Antibody Fv design against a Bacteroidota anti-sigma factor antagonist

The target, an anti-sigma factor antagonist from Bacteroidota or possibly one domain of it: MEFTYKIEEKKDYCVLHFSGNLIEKSQALEMFDRFEELLNKDCKKFVIDMAGFKYMNSTGLNTLITILTKARKSGGEAIIASVPDNIKSLMLITKLNNIFTIAGNESEAEKLFLKEA

The starting Fv: VH: QVQLVQSGAEVKKPGSSVKVSCKASGGTGFPYPFGWVRQAPGQGLEWVGSVFPFFNEINYARKFQGRVTITADKSSNIAYMELTSLRFEDTAVYYCARRSDDLEEFPNWFTLHILAVWGQGTTVTVSS VL: QSALTQPPSASGSPGQSVTISCTGTYNDVVNIDYVSWYQQHAGKVPKLMIFEVSYLPSGVPDRFSGSKSGNTASLTVSGLQAEDEADYYCSSYDDDLNRWVFGGGTKLTVL

Modelled complex:
């Protein structure tokens, strides 16, 4: 399963829909170009929707950390939604859930952004 | 605070093998990466390889490819480094290292790969 | 050859500032944005002083600082003290290859 993504621009935030497997940095290069374009257009609030996501290795985890870091450096935030159980377990064990804001799904992530607006 | 405790000093003959252990205790041991770094007498720090136990990912420096095996036992929080076909120039102190458990001290950047906690070192002497 | 180049030595008198450089020699191998600095006194284990170019771990005096310009990271020790005499290593992590790289080290002498 190849890594694919879709971008959905909402009124107050942007959504990155991830699908497939993310195991090499080269798989995400186009996605990062598009992400940087969104940051330049002053989109600062992101939901990373992992509902179609299957697998990542350490490179994939680093991709998520990079997105969060870049969003925060721009004065924004990223929320990770629909996290697969194995990745959720990693985040809990490593305490990355204290760094990432995690929502059960995109709808819950939207409520978190609207509540803080 | 996580502590890294390594196995004791070893004296080995050329052509033999050594297996050094590194146990994480007092904190979150598994699943963070363990890095192995060596230092020959009077020399600088040299990366040997690493394991990321959660993903079962193992990486070796080109210099050691084919002679080093790094493993991890996630149930015991012990990482191992075995170096075979030992040479005199393999005489060194071998360190394991990894990140701290304290995410507030290390903000949410690229901290999974920071070598903040070091074991005491294992001296390996290769002599005839 | 290391992909990170440091001067072999540096020196200063007490109270002065000293800067140690760390230059990437291969643009596609080393990410200078991930540079860390380690201090090692003779016979001791290395100690993390700076990570991700400029961040100080808790307990590291703020007279230690880090910066970058182009493909060079720098460690600056201001208000130099006798206990700062040590070997200093820069290191970076290549997230494409999942590998650590160390510079050759700089021996800092306090005159």
């Amino acid at each position: 399963m190849e890594f694919t993504y879709k971008i959905e621009e909402k009124k107050d935030y942007c959504v990155l829909h991830f699908s497939g497997n993310l195991i090499e940095k080269s798989q995400a290069l186009e996605m990062f170009d598009r992400f940087e374009e969104l940051l330049n257009k002053d989109c600062k609030k992101f939901v990373i929707d992992m509902a179609g996501f299957k697998y990542m290795n350490s490179t994939g985890l680093n991709t998520l950390i990079t997105i969060l870091t870049k969003a925060r450096k721009s004065g924004g935030e990223a929320i990770i939604a629909s996290v697969p159980d194995n990745i959720k377990s990693l985040m809990l064990i490593t305490k990355l859930n204290n760094i990432f804001t995690i929502a059960g799904n995109e709808s819950e992530a939207e409520k978190l952004f609207l509540k803080e607006a | 605070q996580v502590q890294l405790v390594q196995s004791g000093a070893e004296v080995k003959k050329p052509g033999s093998s050594v297996k050094v252990s590194c146990k994480a205790s007092g904190g979150t041991g598994f699943p963070y990466p363990f890095g192995w770094v060596r230092q020959a007498p009077g020399q600088g720090l040299e990366w040997v390889g690493s394991v990321f136990p959660f993903f079962n990912e193992i990486n070796y420096a080109r210099k050691f490819q084919g002679r080093v095996t790094i493993t991890a036992d996630k149930s015991s929080n012990i990482a191992y480094m075995e170096l075979t076909s030992l040479r005199f120039e393999d005489t060194a102190v071998y360190y394991c290292a990894r990140r701290s458990d304290d995410l507030e001290e290390f903000p949410n950047w690229f901290t999974l790969h920071i070598l903040a906690v070091w074991g005491q070192g294992t001296t390996v002497t290769v002599s005839s | 050859q290391s992909a990170l180049t440091q001067p072999p030595s540096a020196s200063g008198s007490p109270g002065q500032s000293v800067t140690i450089s760390c230059t990437g020699t291969y643009n596609d191998v080393v990410n200078i944005d991930y540079v860390s600095w380690y201090q090692q006194h003779a016979g001791k284990v290395p100690k993390l002083m700076i990570f991700e170019v400029s961040y100080l771990p808790s307990g590291v005096p703020d007279r230690f600082s880090g910066s970058k310009s182009g493909n060079t990271a720098s460690l600056t020790v201001s208000g130099l003290q006798a206990e700062d005499e040590a070997d200093y290593y820069c290191s970076s992590y290549d997230d494409d290859l999942n590998r650590w790289v160390f510079g050759g080290g700089t021996k800092l002498t306090v005159l």

The site is mostly helical. It includes the target's hydrophobic L61, I65, L90, I93, L96 and I99, polar N57, S58, N62, T69 and T94, and basic K25 and K95. At the start, CDR-H1 lies against I93 and T94, CDR-H2 covers N57, S58, L61 and L90, CDR-H3 reaches from L61 to I99, and CDR-L3 pairs with K25.

All structures and outcomes here are computed, and none has been measured. Binder residues carry VH or VL and are numbered sequentially along each chain; residues without a chain label are the target's. Each candidate is made from, and compared with, the best design so far, called the reference.

VH T28S/F54Y/F55H/E57F is a far poorer predicted binder. It has no reliable pose, so only the old contacts can be read: VH T28 against I93, VH F54 against L90, VH F55 across N57, S58, L61 and L90, and VH E57 hydrogen-bonded to S58. The candidate makes both rings more polar and removes the carboxylate, any of which could matter.

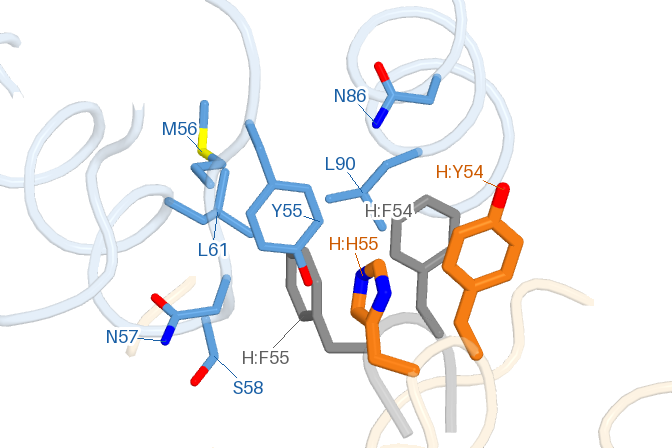
VH F55H and F54Y, overlaid on the reference pose near target N57, S58, L61 and L90, with old side chains gray, new ones orange and target residues blue. The close-ups each come from a single predicted structure, whose polar contacts are dashed; only those that persist from model to model count as bonds in the text.

With VH F55Y/N108K, predicted affinity decreases sharply, and the complex cannot be modelled with confidence. The tyrosine adds a hydroxyl to a ring that sits against L61 and L90, where it may lack a partner. The lysine brings charge to a position that only grazes I65, T69 and I99.

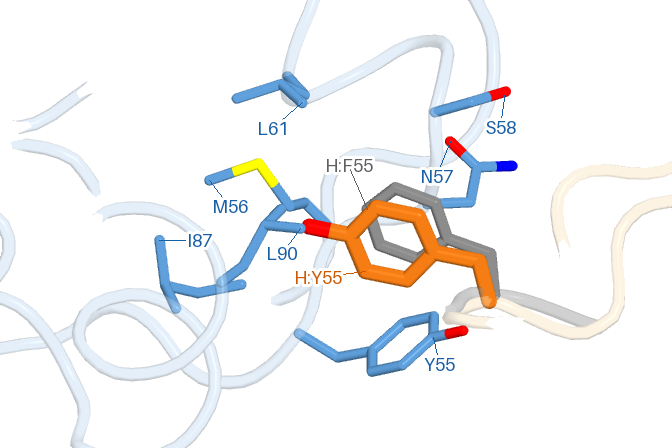
VH F55Y, overlaid on the reference pose near target N57, S58, L61 and L90.

VH P31K/F54Y/E57D/L103F is computed to be strongly unfavorable, again without a dependable pose. In the reference, VH P31 rests on I93 and T94, and VH L103 on K95 and I99. Aspartate keeps the charge of VH E57 but may be too short to reach S58, while VH F54Y puts a hydroxyl near L90. Their separate effects are unknown.

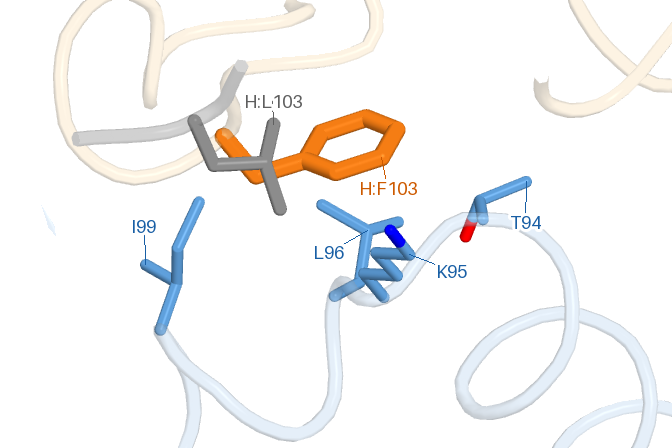
VH L103F, overlaid on the reference pose near target K95, L96 and I99.

VH T28N/F52W/E105P/N108S is a better predicted binder and becomes the reference. VH N28 hydrogen-bonds to the I93 backbone where threonine only packed, and the larger VH W52 extends from S58 to L61. VH P105 makes no steady contact and VH S108 only marginal ones. The pose shifts: VH F106 gains L96 and I99 and VH W109 gains N62, while VH L103 leaves K95 and VH F110 leaves N62. The gain could come from the new side chains or from this reseating.

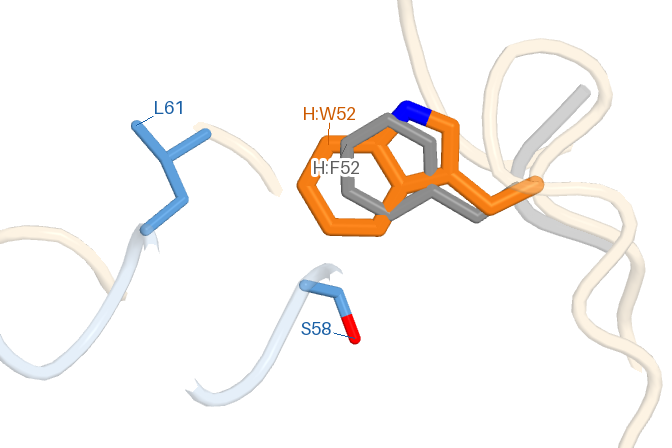
VH F52W beside target S58 and L61.

For VH F55N/E57Y, predicted affinity decreases steeply, and no trustworthy pose emerges. Asparagine offers little of the nonpolar surface that VH F55 lays on L61 and L90. Tyrosine is unlikely to reproduce the bonds from VH E57 to both the backbone and side chain of S58.

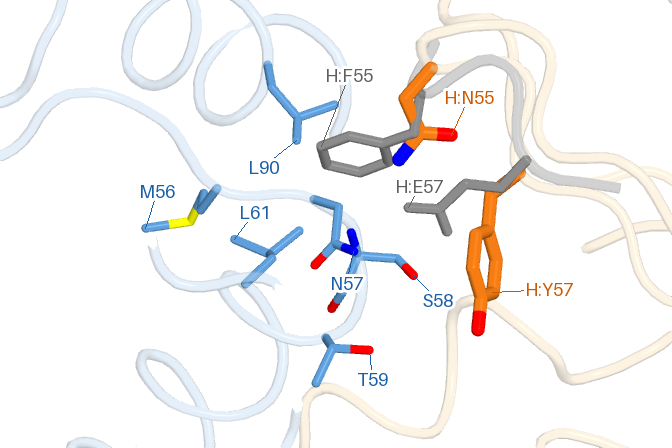
VH F55N and E57Y, overlaid on the reference pose near target N57, S58, L61 and L90.

VH N28S/F54L/D101Y with VL D95S is computed to be unfavorable. VH L54 keeps the contact with L90, and VH Y101 packs against K95, which the aspartate only brushed. However, the two serines give up the hydrogen bond to I93 and a salt bridge to K25. Those losses plausibly outweigh the added packing.

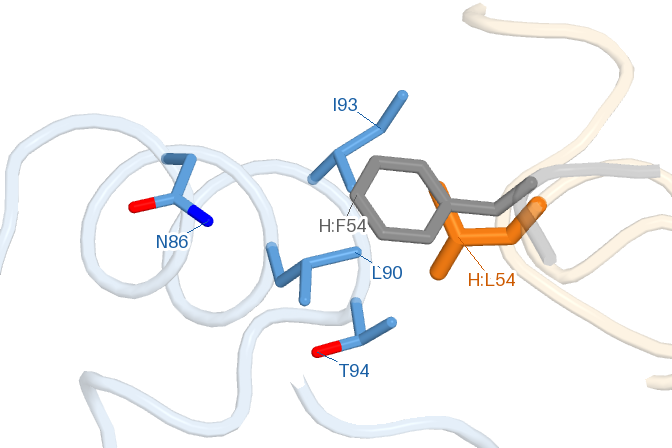
VH F54L among target N86, L90, I93 and T94.

VH Y32N/F106L/P107K/L112A is a much poorer predicted binder, with no confident placement on the target. It removes the VH Y32 ring, which packs on T94 and bonds to its backbone, and shrinks VH F106, which covers L96, I99 and F100. VH P107 and L112 make only glancing contacts in the reference, but replacing them could alter the shape of CDR-H3.

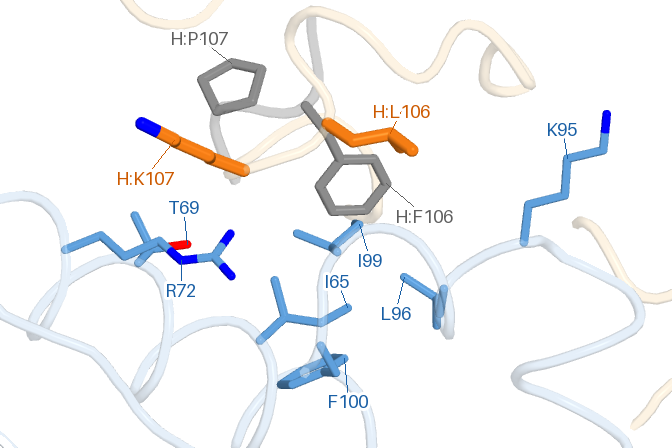
VH F106L and P107K near target T69, L96, I99 and F100.

Predicted affinity decreases greatly with VH W52N/F54Y, and the pose is left uncertain. Asparagine is too small to match the tryptophan's coverage of S58 and L61. VH F54Y has now appeared in several candidates without a reliable pose, which suggests that a hydroxyl is unwelcome near L90, though it has never been tested alone.

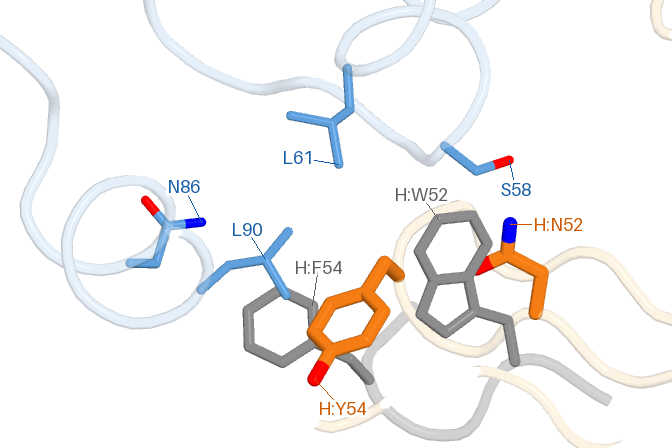
VH W52N and F54Y, overlaid on the reference pose near target S58, L61, N86 and L90.

VH N28H/P31R/F54L/D101N is a poorer predicted binder. VH H28 loses the bond to the I93 backbone, but VH R31 supplies one and still touches T94. VH L54 reaches both L90 and T94, while VH N101 has no steady partner. Elsewhere, VH Y32 stops packing on T94 and VH F106 on L96, so the new contacts may come at their neighbors' expense.

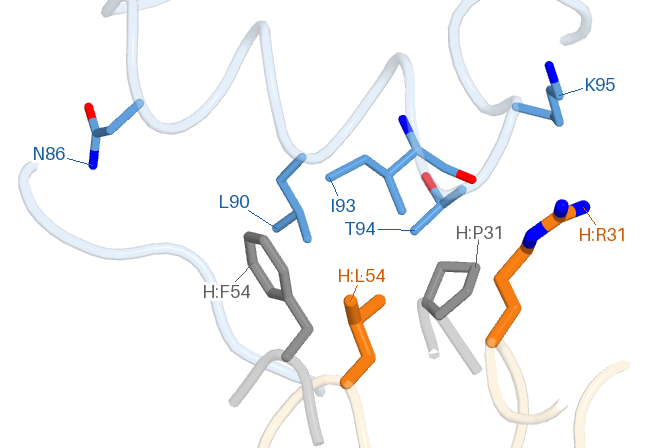
VH P31R and F54L near target L90, I93 and T94.

With VH F106S/W109F, predicted affinity increases, and both substitutions are carried forward. The tryptophan at VH 109 touched N62 and I65; phenylalanine keeps both and adds S58 and L61, perhaps because a smaller ring sits closer to the helix. VH F54 also gains N86. VH S106 gives up the packing on L96, I99 and F100, and VH N28 loses its hydrogen bond, so neither interaction appears essential.

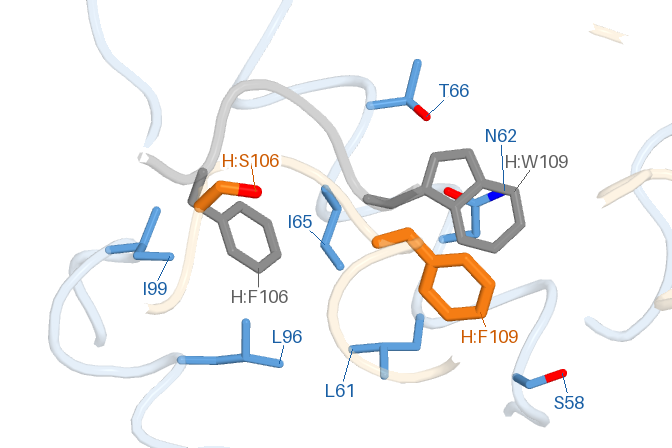
VH W109F and F106S with target S58, L61, N62, I65, L96 and I99.

VH F55I/F109T is computed to be highly unfavorable. VH I55 retains N57 and L90 but loses S58, L61 and I87, and VH T109 retains only L61 and N62. VH W52 and F54 find new contacts around L90 and I93, while VH F54 leaves N86 and VH E57 stops packing on S58. Smaller, branched side chains seem unable to cover this surface as the rings do.

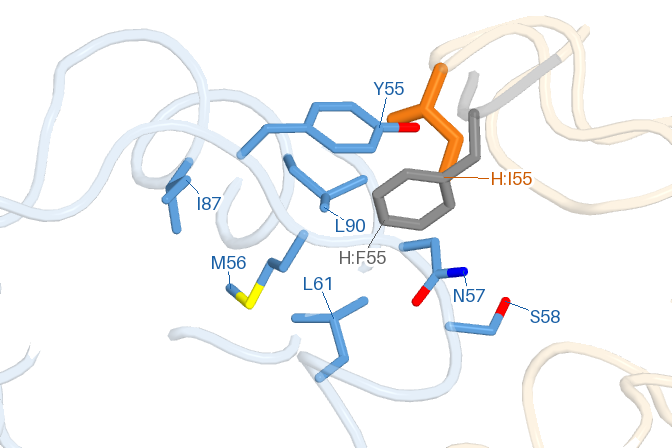
VH F55I near target N57, S58, L61, I87 and L90.

VH L112N with VL D96L gives a far poorer predicted binder. The asparagine loses the leucine's packing on T94, and VL L96 cannot form the salt bridge to K25. CDR-H3 contacts also rearrange: VH F109 trades S58 and N62 for T94, and VH F110 meets L61 and I65. Either substitution could account for the drop.

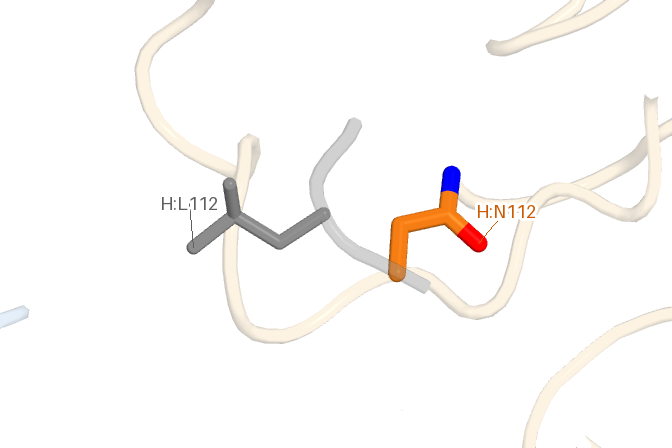
VH L112N, with the reference binder overlaid on the new pose and no target residue close enough to draw.

For VH F30H/F109W, predicted affinity decreases markedly. The contacts do not explain this. VH H30 gains a bond to the I93 backbone and packs on I93 and K95, where phenylalanine had no steady contact, and VH W109 touches the same residues as VH F109. The direction agrees with the earlier gain from a candidate containing VH W109F, but neither comparison isolates that position.

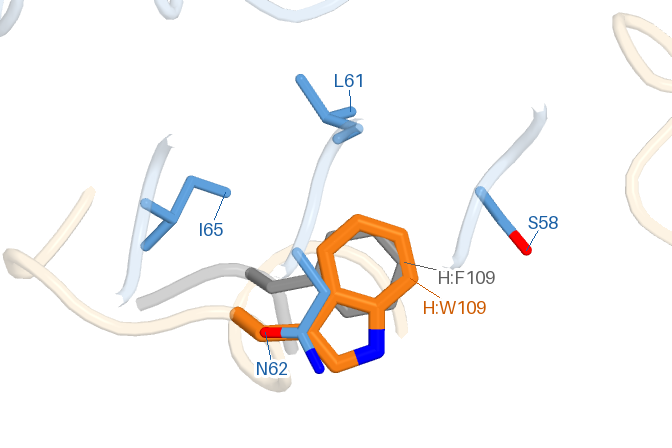
VH F109W against target S58, L61, N62 and I65.

VH F30Y/Y32F/E57P/S106R is computed to be very unfavorable and yields no credible pose. Proline removes the side chain that bonds to S58 and constrains the CDR-H2 backbone, making it a plausible cause. The candidate also strips the hydroxyl from VH Y32, beside T94, and adds charge near I99. VH F30 has no steady contact to lose.

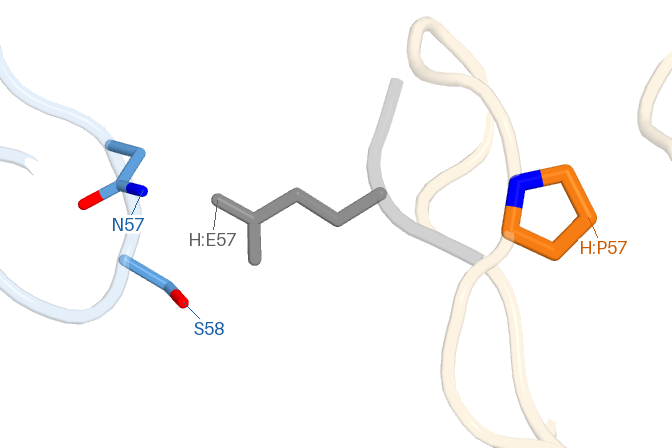
VH E57P, overlaid on the reference pose beside target N57 and S58.

VH F30Y with VL Y55K is a better predicted binder and takes over as the reference. Neither position touches the target steadily before or after, so direct contacts offer no explanation. An effect on loop conformation or overall charge is possible. The result does show that VH F30Y is tolerated, pointing to the other substitutions in the preceding candidate.

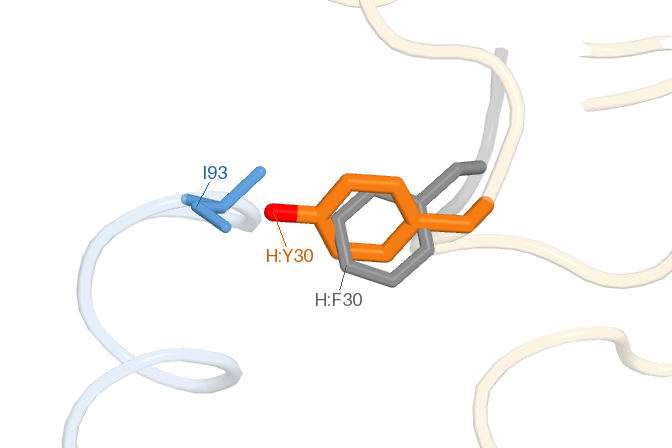
VH F30Y near target I93.

Predicted affinity decreases substantially with VH Y32N plus VL D96Y. VH N32 barely reaches T94, where the tyrosine packed, and VL Y96 loses the salt bridge to K25. The neighboring VL D95 also loses its salt bridge and backbone hydrogen bond to that lysine, suggesting that the two aspartates work as a unit.

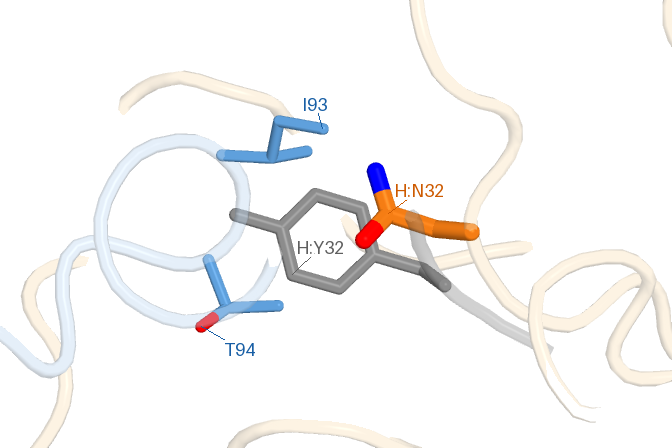
VH Y32N near target I93 and T94.

VH Y32M/F109D is a much poorer predicted binder. Methionine still packs on T94, but VH D109 keeps only N62, losing S58, L61 and I65. A short, charged side chain is probably ill suited to that partly hydrophobic face. CDR-H2 gains contacts with M56, N57 and L90, but VH P31 leaves I93, VH F55 leaves L61 and VH L112 leaves L96.

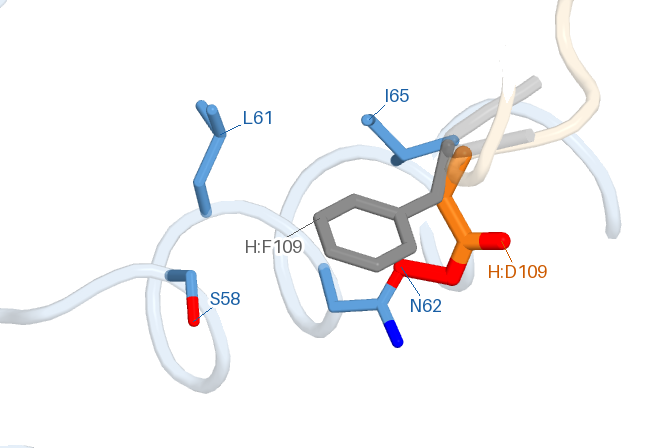
VH F109D facing target S58, L61, N62 and I65.

The best design overall carries VH T28N/F30Y/F52W/E105P/F106S/N108S/W109F and VL Y55K. It is a far better predicted binder than the start, and its interface is modelled with confidence.

Its sequence: VH: QVQLVQSGAEVKKPGSSVKVSCKASGGNGYPYPFGWVRQAPGQGLEWVGSVWPFFNEINYARKFQGRVTITADKSSNIAYMELTSLRFEDTAVYYCARRSDDLEPSPSFFTLHILAVWGQGTTVTVSS VL: QSALTQPPSASGSPGQSVTISCTGTYNDVVNIDYVSWYQQHAGKVPKLMIFEVSKLPSGVPDRFSGSKSGNTASLTVSGLQAEDEADYYCSSYDDDLNRWVFGGGTKLTVL

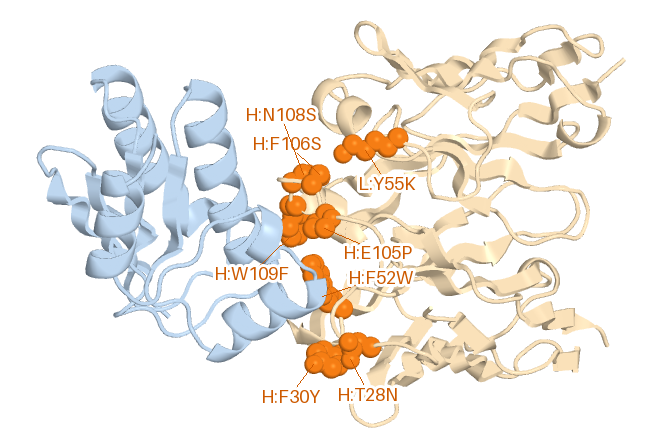
The whole final complex, with the target pale blue, the binder pale orange and side chains that differ from the start as orange spheres.

Every candidate combines substitutions, so preferences at single positions are inferences. The predictions favor aromatic coverage of the surface around S58, L61, I65 and L90: phenylalanine at VH 54, 55 and 109, with tryptophan at VH 52. Along the adjoining stretch from I93 to I99, they favor VH P31 on I93, VH Y32 on T94, and VH L112 on T94 and L96. In the final model, VH N28 also touches I93, VH P105 and P107 pack on I99, and the VH P107 backbone bonds to T69.

The predictions also favor keeping two polar anchors: glutamate at VH 57, bonded to the backbone and side chain of S58, and aspartates at VL 95 and 96, paired with K25. They argue against adding hydroxyls to the VH 54 and 55 rings, putting small or polar residues at VH 52, 55, 109 or 112, and replacing VH Y32 or any of these acids. Extra contacts at the edge, near I93 and K95, do not by themselves signal a better predicted binder.